Engineer: The target is phosphinothricin acetyltransferase from Pseudomonadota: MSFTVEVSIYLSHQITSRGLGTQLYNALFSSLREKSVHIVIGGITLPNAASIALHEKFGMEKVAHFKEVGYKFGKWLDVGYWQVKLDK

The starting nanobody is: EVQLVESGGGLVQAGGSLRLSCVASGITVDSYTLAWYRQPPGNERDWVATINRDKVTYADSVKGRFTVSRDNAKNTLYLQMNSLEPEDTATYYCWDLNDDIWGQGTLVTVSS

Structure prediction before any mutation:
């Protein structure tokens, strides 16, 4: 039996610069493989080049873009979604 | 059983080119998410490129110089490396993201 799982991870620039996002996603994907997950979906508040690069490193592909659905520091921000098929 | 076998490594002069191969068994290279990583001597593995179906994403350090391709009939993933620099010296690995399986690696040495 396979499931769809959405993962949202906030990564600071410090964490991204030190490769900690990759370590986090390695551990996450290891756990998801054990649970027979079919699709992994990750949401990214945009713009965020470092997070996009992380998701693409794991083979994830942008599948959605919602305009002005996030709110931070007095401004509206877009949210994009990336996904990858994890099972065979 | 999933197996990935890299080959094509060797000694090459700076500015030169080299093509690495990753022959897969137990999976099909056209339907799995595969990646190239490299481990410079004394350092951690660095991501090089990932292919998922027909989309390839590259690390900034190799964009424009390295190209990933595959031959589905031979079930083989390729890494074409052009304009090689001494900093590209590393053991190169093929990775099956879906199964978390790595190959044994092939050594590339770029001399100045």
């Amino acid at each position: 039996m396979s499931f769809t799982v959405e993962v949202s991870i906030y990564l600071s620039h410090q964490i991204t610069s030190r490769g900690l996002g990759t370590q986090l996603y390695n551990a996450l994907f290891s756990s998801l493989r054990e649970k027979s997950v079919h699709i992994v979906i990750g949401g990214i508040t945009l713009p965020n080049a470092a997070s996009i690069a992380l998701h693409e490193k794991f083979g994830m592909e942008k599948v959605a873009h919602f305009k002005e659905v996030g709110y931070k520091f007095g401004k509206w921000l877009d949210v994009g979604y990336w996904q990858v098929k994890l099972d065979k | 059983e999933v197996q990935l076998v890299e080959s094509g490594g060797g000694l090459v002069q700076a500015g030169g080119s080299l093509r690495l191969s990753c022959v897969a068994s137990g999976i099909t290279v056209d339907s799995y998410t595969l990646a190239w990583y490299r481990q410079p001597p004394g350092n951690e593995r660095d991501w090089v490129a990932t292919i998922n179906r027909d989309k390839v994403t590259y690390a900034d350090s190799v964009k424009g110089r390295f190209t990933v391709s595959r031959d589905n009939a031979k079930n083989t993933l390729y890494l074409q490396m052009n304009s090689l620099e001494p900093e590209d010296t590393a053991t190169y690995y093929c990775w099956d993201l879906n199964d978390d399986i790595w190959g044994q690696g092939t050594l590339v040495t770029v001399s100045s």

Analyst: All structures and binding effects here are computed predictions rather than measurements.

Engineer: Numbering each chain sequentially, how would Thr50→Gln in the binder's CDR2 change the interaction?

Analyst: It would weaken it, by prediction. Thr50 hydrogen-bonds to the backbone of target Lys57. Glutamine can also form hydrogen bonds, but may be too long for this one. The variant has no reliable pose, and the starting design remains the template.

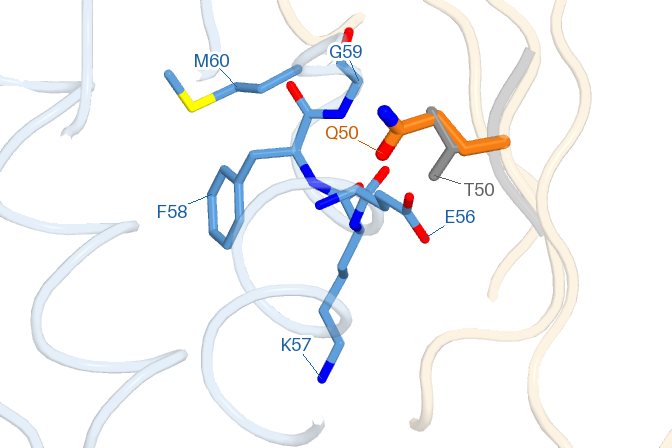
Thr50→Gln overlaid on the template's pose, with the old side chain gray, the new one orange and target Glu56 through Met60 blue. The close-ups each come from a single predicted structure, whose polar contacts are dashed; the text counts only contacts that most of the models share.

Engineer: Thr50→Ile: good idea or bad idea for binding?

Analyst: Bad idea; predicted binding drops. Isoleucine branches like threonine but has no hydroxyl to offer the backbone of target Lys57. Losing that bond is a plausible cause, though this variant's placement is uncertain.

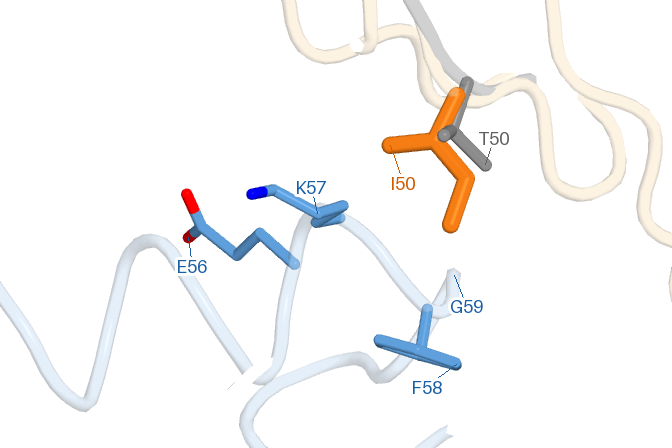
Thr50→Ile overlaid on the template's pose, beside target Glu56 through Gly59.

Engineer: Does binding survive Leu97→Met in CDR3 intact?

Analyst: Yes, and it is predicted to improve greatly. Leu97 rests against target Phe29 and Phe58 and makes a backbone hydrogen bond to target Arg33. Methionine keeps all of that and also reaches target Val84 and Leu86, while binder Asn52 gains packing against target Gly59. The longer, flexible side chain probably fills this hydrophobic patch more completely. This variant becomes the template.

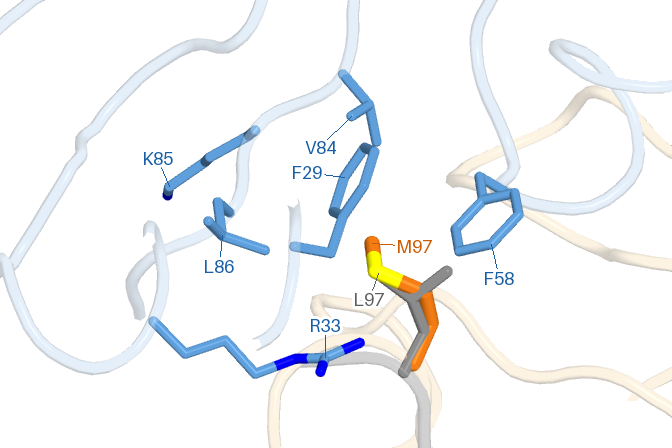
Leu97→Met among target Phe29, Arg33, Phe58, Val84 and Leu86.

Engineer: With Met97 in place, what would Thr50→Gln do to the interaction?

Analyst: It would sharply weaken the modelled interaction. Again no dependable pose emerges once glutamine replaces the threonine bonded to target Lys57. Better packing in CDR3 apparently cannot compensate for disturbing this part of CDR2.

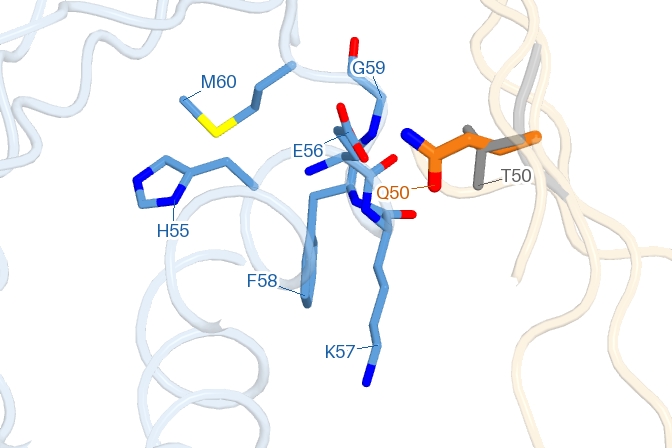
Thr50→Gln superimposed on the Met97 template's pose, with target His55 through Met60.

Engineer: Is Asp100→Tyr in CDR3 a good idea or a bad one?

Analyst: A bad one; computed affinity falls steeply. Asp100 lies against target Arg33 and forms a salt bridge with it. Tyrosine removes the negative charge and adds a bulky ring. Either could matter, and its own contacts cannot be assigned with confidence.

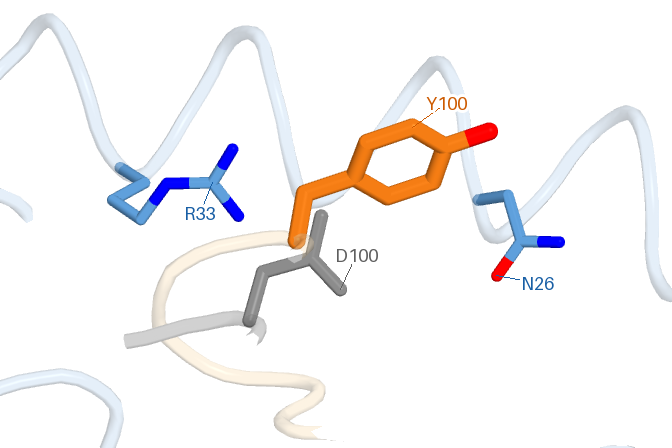
Asp100→Tyr near target Asn26 and Arg33.

Engineer: Does binding hold up under Asp100→Met?

Analyst: No, it is predicted to weaken greatly, with no trustworthy pose. Methionine is flexible but neutral, so it cannot replace the salt bridge to target Arg33. That suggests the trouble with tyrosine goes beyond its ring.

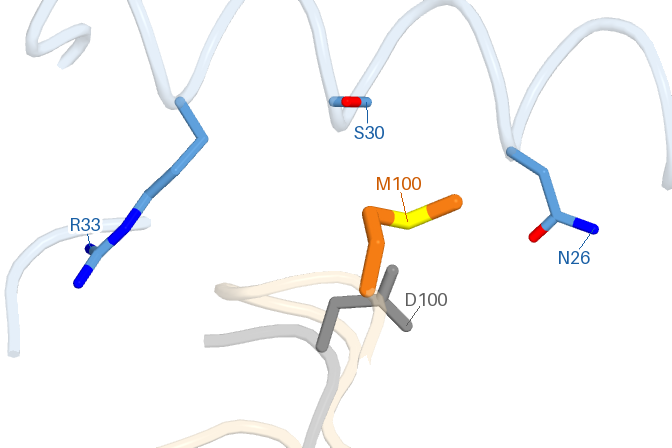
Asp100→Met with target Asn26, Ser30 and Arg33.

Engineer: How would Tyr32→Leu in CDR1 affect the interaction?

Analyst: It likely wouldn't change it, according to the prediction. Tyr32 leans on target Lys88, whereas the smaller leucine finds no lasting contact. Binder Asp99 picks up packing and a salt bridge with that lysine, while binder Met97 loses contact with target Phe58. The gains and losses may cancel. The template keeps Tyr32.

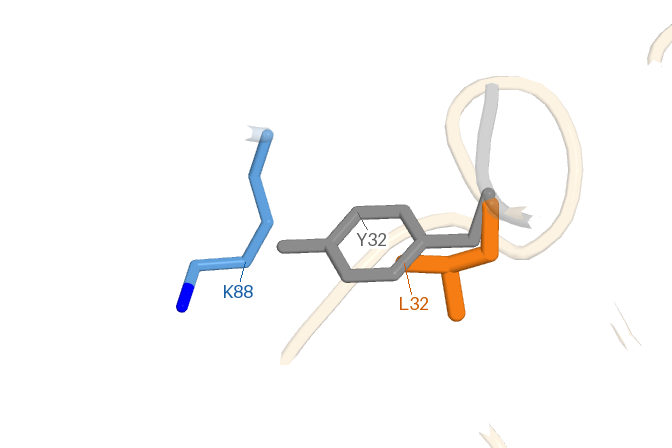
Tyr32→Leu beside target Lys88.

Engineer: Thr57→Trp in CDR2: good or bad for binding?

Analyst: Good; predicted affinity rises. Binder Thr57 meets only target Glu56, but tryptophan extends across target Gly59, Met60 and Glu61 as well. Its broad ring system seems suited to covering this stretch, where the target runs from a helix through a loop into a strand. Trp57 joins Met97 in the template.

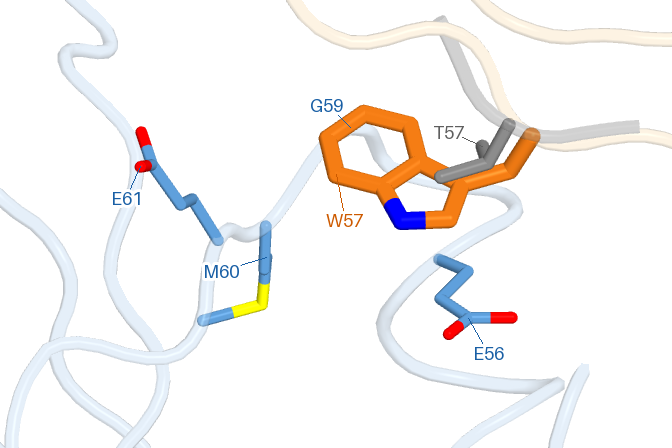
Thr57→Trp with target Glu56, Gly59, Met60 and Glu61.

Engineer: Does binding survive Thr33→Tyr in CDR1?

Analyst: No, it is expected to weaken severely. Binder Thr33 only grazes target Phe58, Gly59 and Val84, and the tyrosine variant has no clear placement. Light contact need not mean spare room: a large ring here may crowd the surfaces apart.

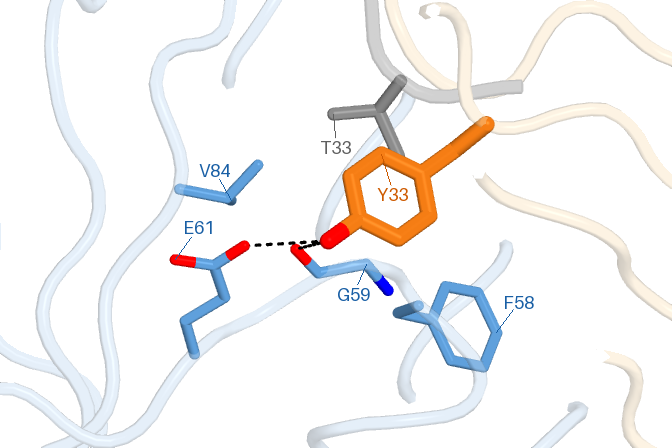
Thr33→Tyr near target Phe58, Gly59, Glu61 and Val84.

Engineer: How would Lys55→Tyr in CDR2 change the interaction?

Analyst: It would weaken it greatly in the prediction. Lys55 sits against target Glu61, and where tyrosine would settle is unclear. A flexible, positive side chain may suit that acidic neighbour better than a rigid ring, although no salt bridge is modelled there.

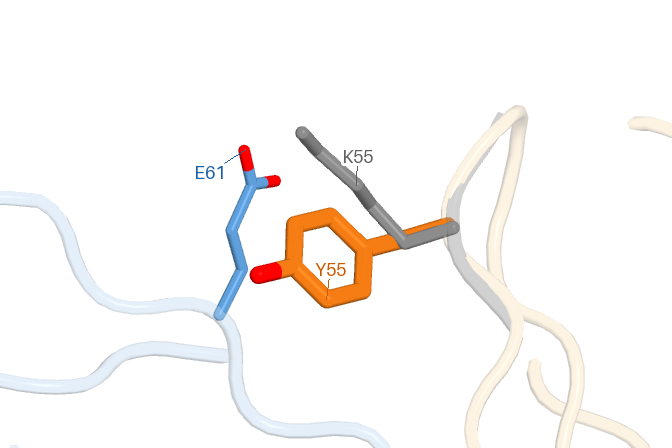
Lys55→Tyr laid over the template's pose, beside target Glu61.

Engineer: Asp99→Tyr in CDR3: good idea or bad idea?

Analyst: Bad idea; predicted binding drops a long way, and no convincing pose remains. Asp99 only brushes target Arg33, so its contacts don't explain a loss this large. Its negative charge may help near that arginine, or it may support the loop's shape.

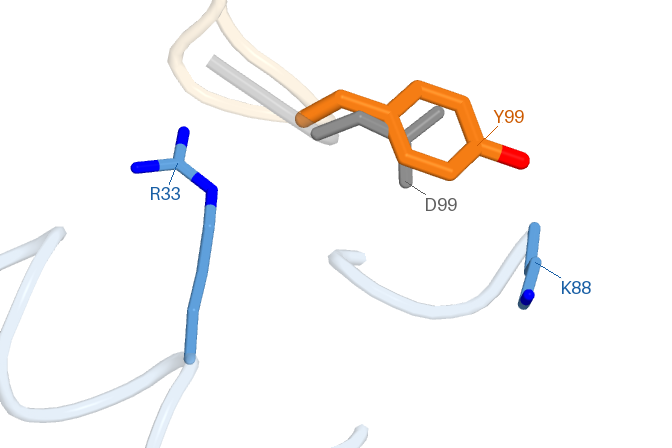
Asp99→Tyr with target Arg33 and Lys88.

Engineer: Does binding come through Trp95→Met in CDR3 intact?

Analyst: No, modelled binding is much weaker. Trp95 presses against target Phe58, pairing two aromatic side chains. Methionine is hydrophobic too, but probably cannot stand in for that wide, flat surface. The variant's position on the target is unresolved.

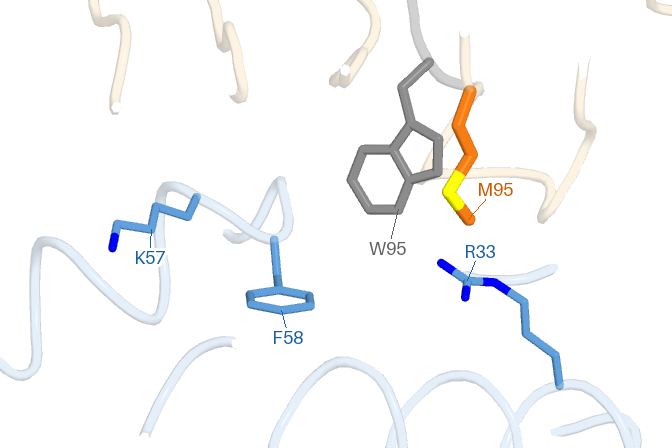
Trp95→Met near target Arg33, Lys57 and Phe58.

Engineer: What would Trp95→Glu do to the interaction?

Analyst: It would be expected to weaken it drastically. Target Arg33 and Lys57 offer positive charges nearby, yet no reliable pose shows glutamate pairing with them. Like methionine, it removes the ring that meets target Phe58, and it also brings a charge to a nonpolar contact.

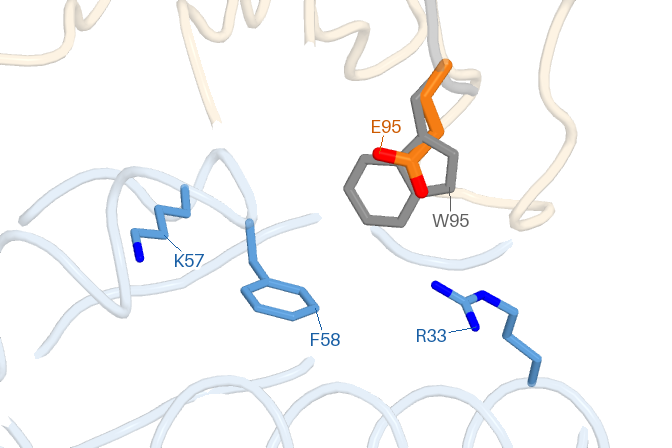
Trp95→Glu overlaid on the template's pose, with target Arg33, Lys57 and Phe58.

Engineer: Is Trp57→Tyr in CDR2 good or bad for binding?

Analyst: Neither, really. Predicted binding holds steady. Tyrosine keeps the contacts with target Glu56 and Gly59 and gives up those with Met60 and Glu61. A single aromatic ring appears to supply most of what matters here. Trp57 stays in the template.

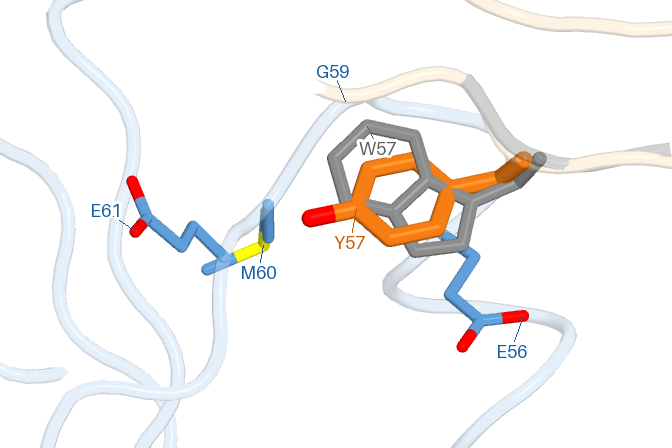
Trp57→Tyr beside target Glu56, Gly59, Met60 and Glu61.

Engineer: Does binding survive Asn52→His in CDR2 intact?

Analyst: No, computed binding falls sharply. Asn52 nestles against target Gly59 and hydrogen-bonds to its backbone. Glycine allows a close approach, and histidine's larger ring may not fit at the same distance and angle. The variant's pose is too uncertain to confirm that.

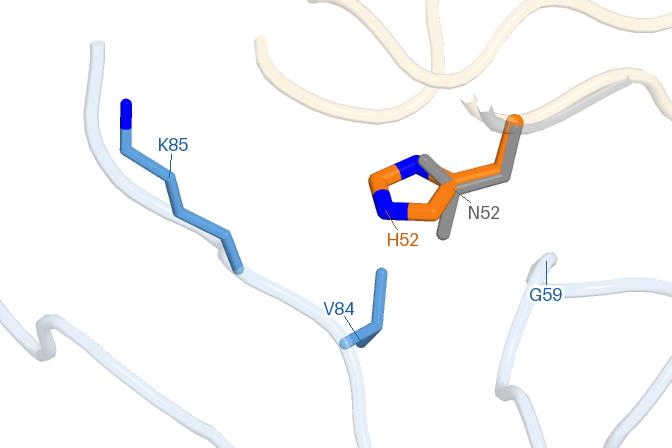
Asn52→His superimposed on the template's pose, with target Gly59, Val84 and Lys85.

Engineer: How would Trp57→Leu change the interaction?

Analyst: It would weaken it greatly, by prediction. Leucine touches only target Glu56, losing Gly59, Met60 and Glu61. Since tyrosine is tolerated, the position seems to reward a flat ring that reaches target Gly59 more than hydrophobicity alone.

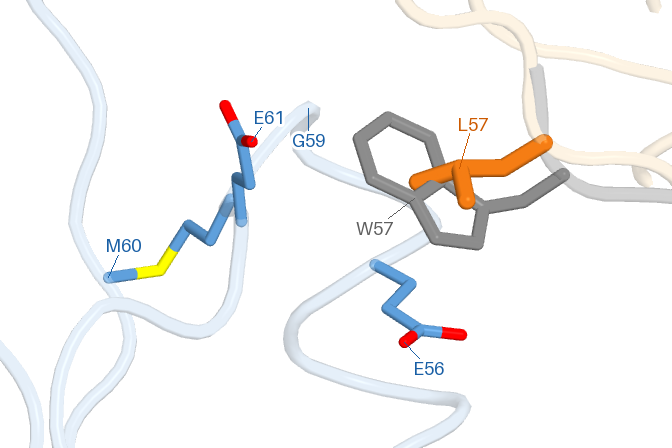
Trp57→Leu with target Glu56, Gly59, Met60 and Glu61.

Engineer: Asp100→Gly in CDR3: good idea or bad idea?

Analyst: Bad idea; expected affinity drops heavily. Aspartate's packing and salt bridge with target Arg33 give way to a faint touch. Glycine adds no bulk, so the lost interaction is a likely cause, perhaps along with a looser loop.

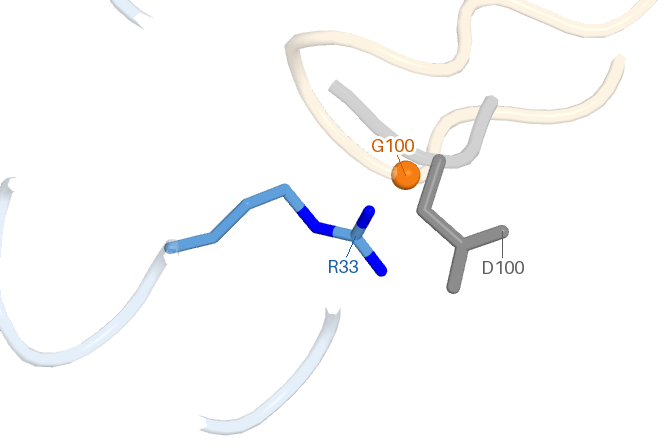
Asp100→Gly beside target Arg33.

Engineer: Does binding stay intact with Asp100→Glu?

Analyst: No, it is predicted to be far weaker. Glutamate keeps both the packing and the salt bridge with target Arg33, so the contacts don't account for the result. Its extra methylene may strain the geometry or cost more flexibility on binding.

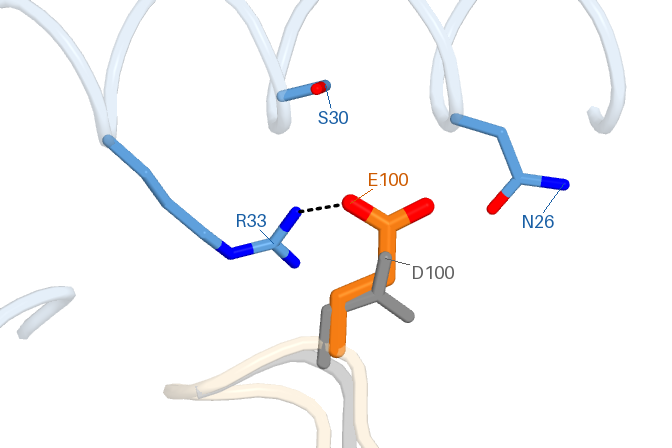
Asp100→Glu near target Asn26, Ser30 and Arg33.

Engineer: Which design is best overall?

Analyst: The template carrying Leu97→Met and Thr57→Trp. It is predicted to bind far better than the starting nanobody, with moderate confidence in the modelled interface. Its sequence is: EVQLVESGGGLVQAGGSLRLSCVASGITVDSYTLAWYRQPPGNERDWVATINRDKVWYADSVKGRFTVSRDNAKNTLYLQMNSLEPEDTATYYCWDMNDDIWGQGTLVTVSS

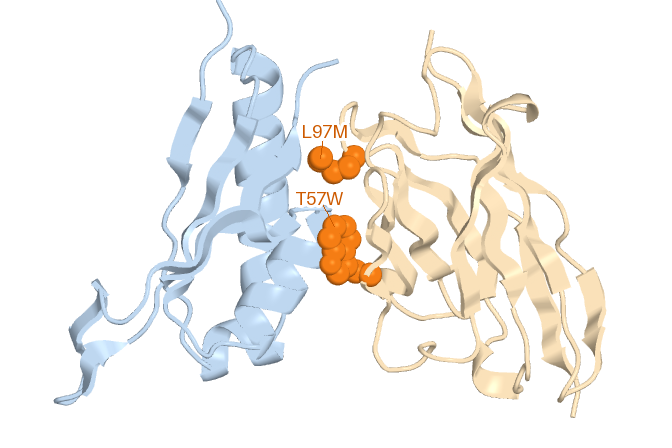
The whole complex, with the target pale blue, the binder pale orange and the binder's Met97 and Trp57 side chains as orange spheres.

Engineer: What does this target want from a binder?

Analyst: The predictions favor fuller coverage of two surfaces. On the hydrophobic patch of target Phe29, Phe58, Val84 and Leu86, they favor a flexible methionine at binder position 97, with Trp95 also against target Phe58. Along target Glu56 to Glu61, they favor an aromatic ring at binder position 57, either tryptophan or tyrosine, over threonine or leucine.

Around those surfaces, they favor short polar side chains: binder Thr50 and Asn52 for the backbone of target Lys57 and Gly59, and binder Asp100 for target Arg33, where even glutamate is a poor substitute. Binder Trp47 also rests on target Lys57, and binder Asn98 bonds to the backbone of target Lys85 and Leu86, though no variant tests either.

Binder position 32 tolerates leucine, but the predictions argue against tyrosine at 33, 55 or 99, against trading Trp95 for methionine or glutamate, and against enlarging the polar residues at 50, 52 and 100.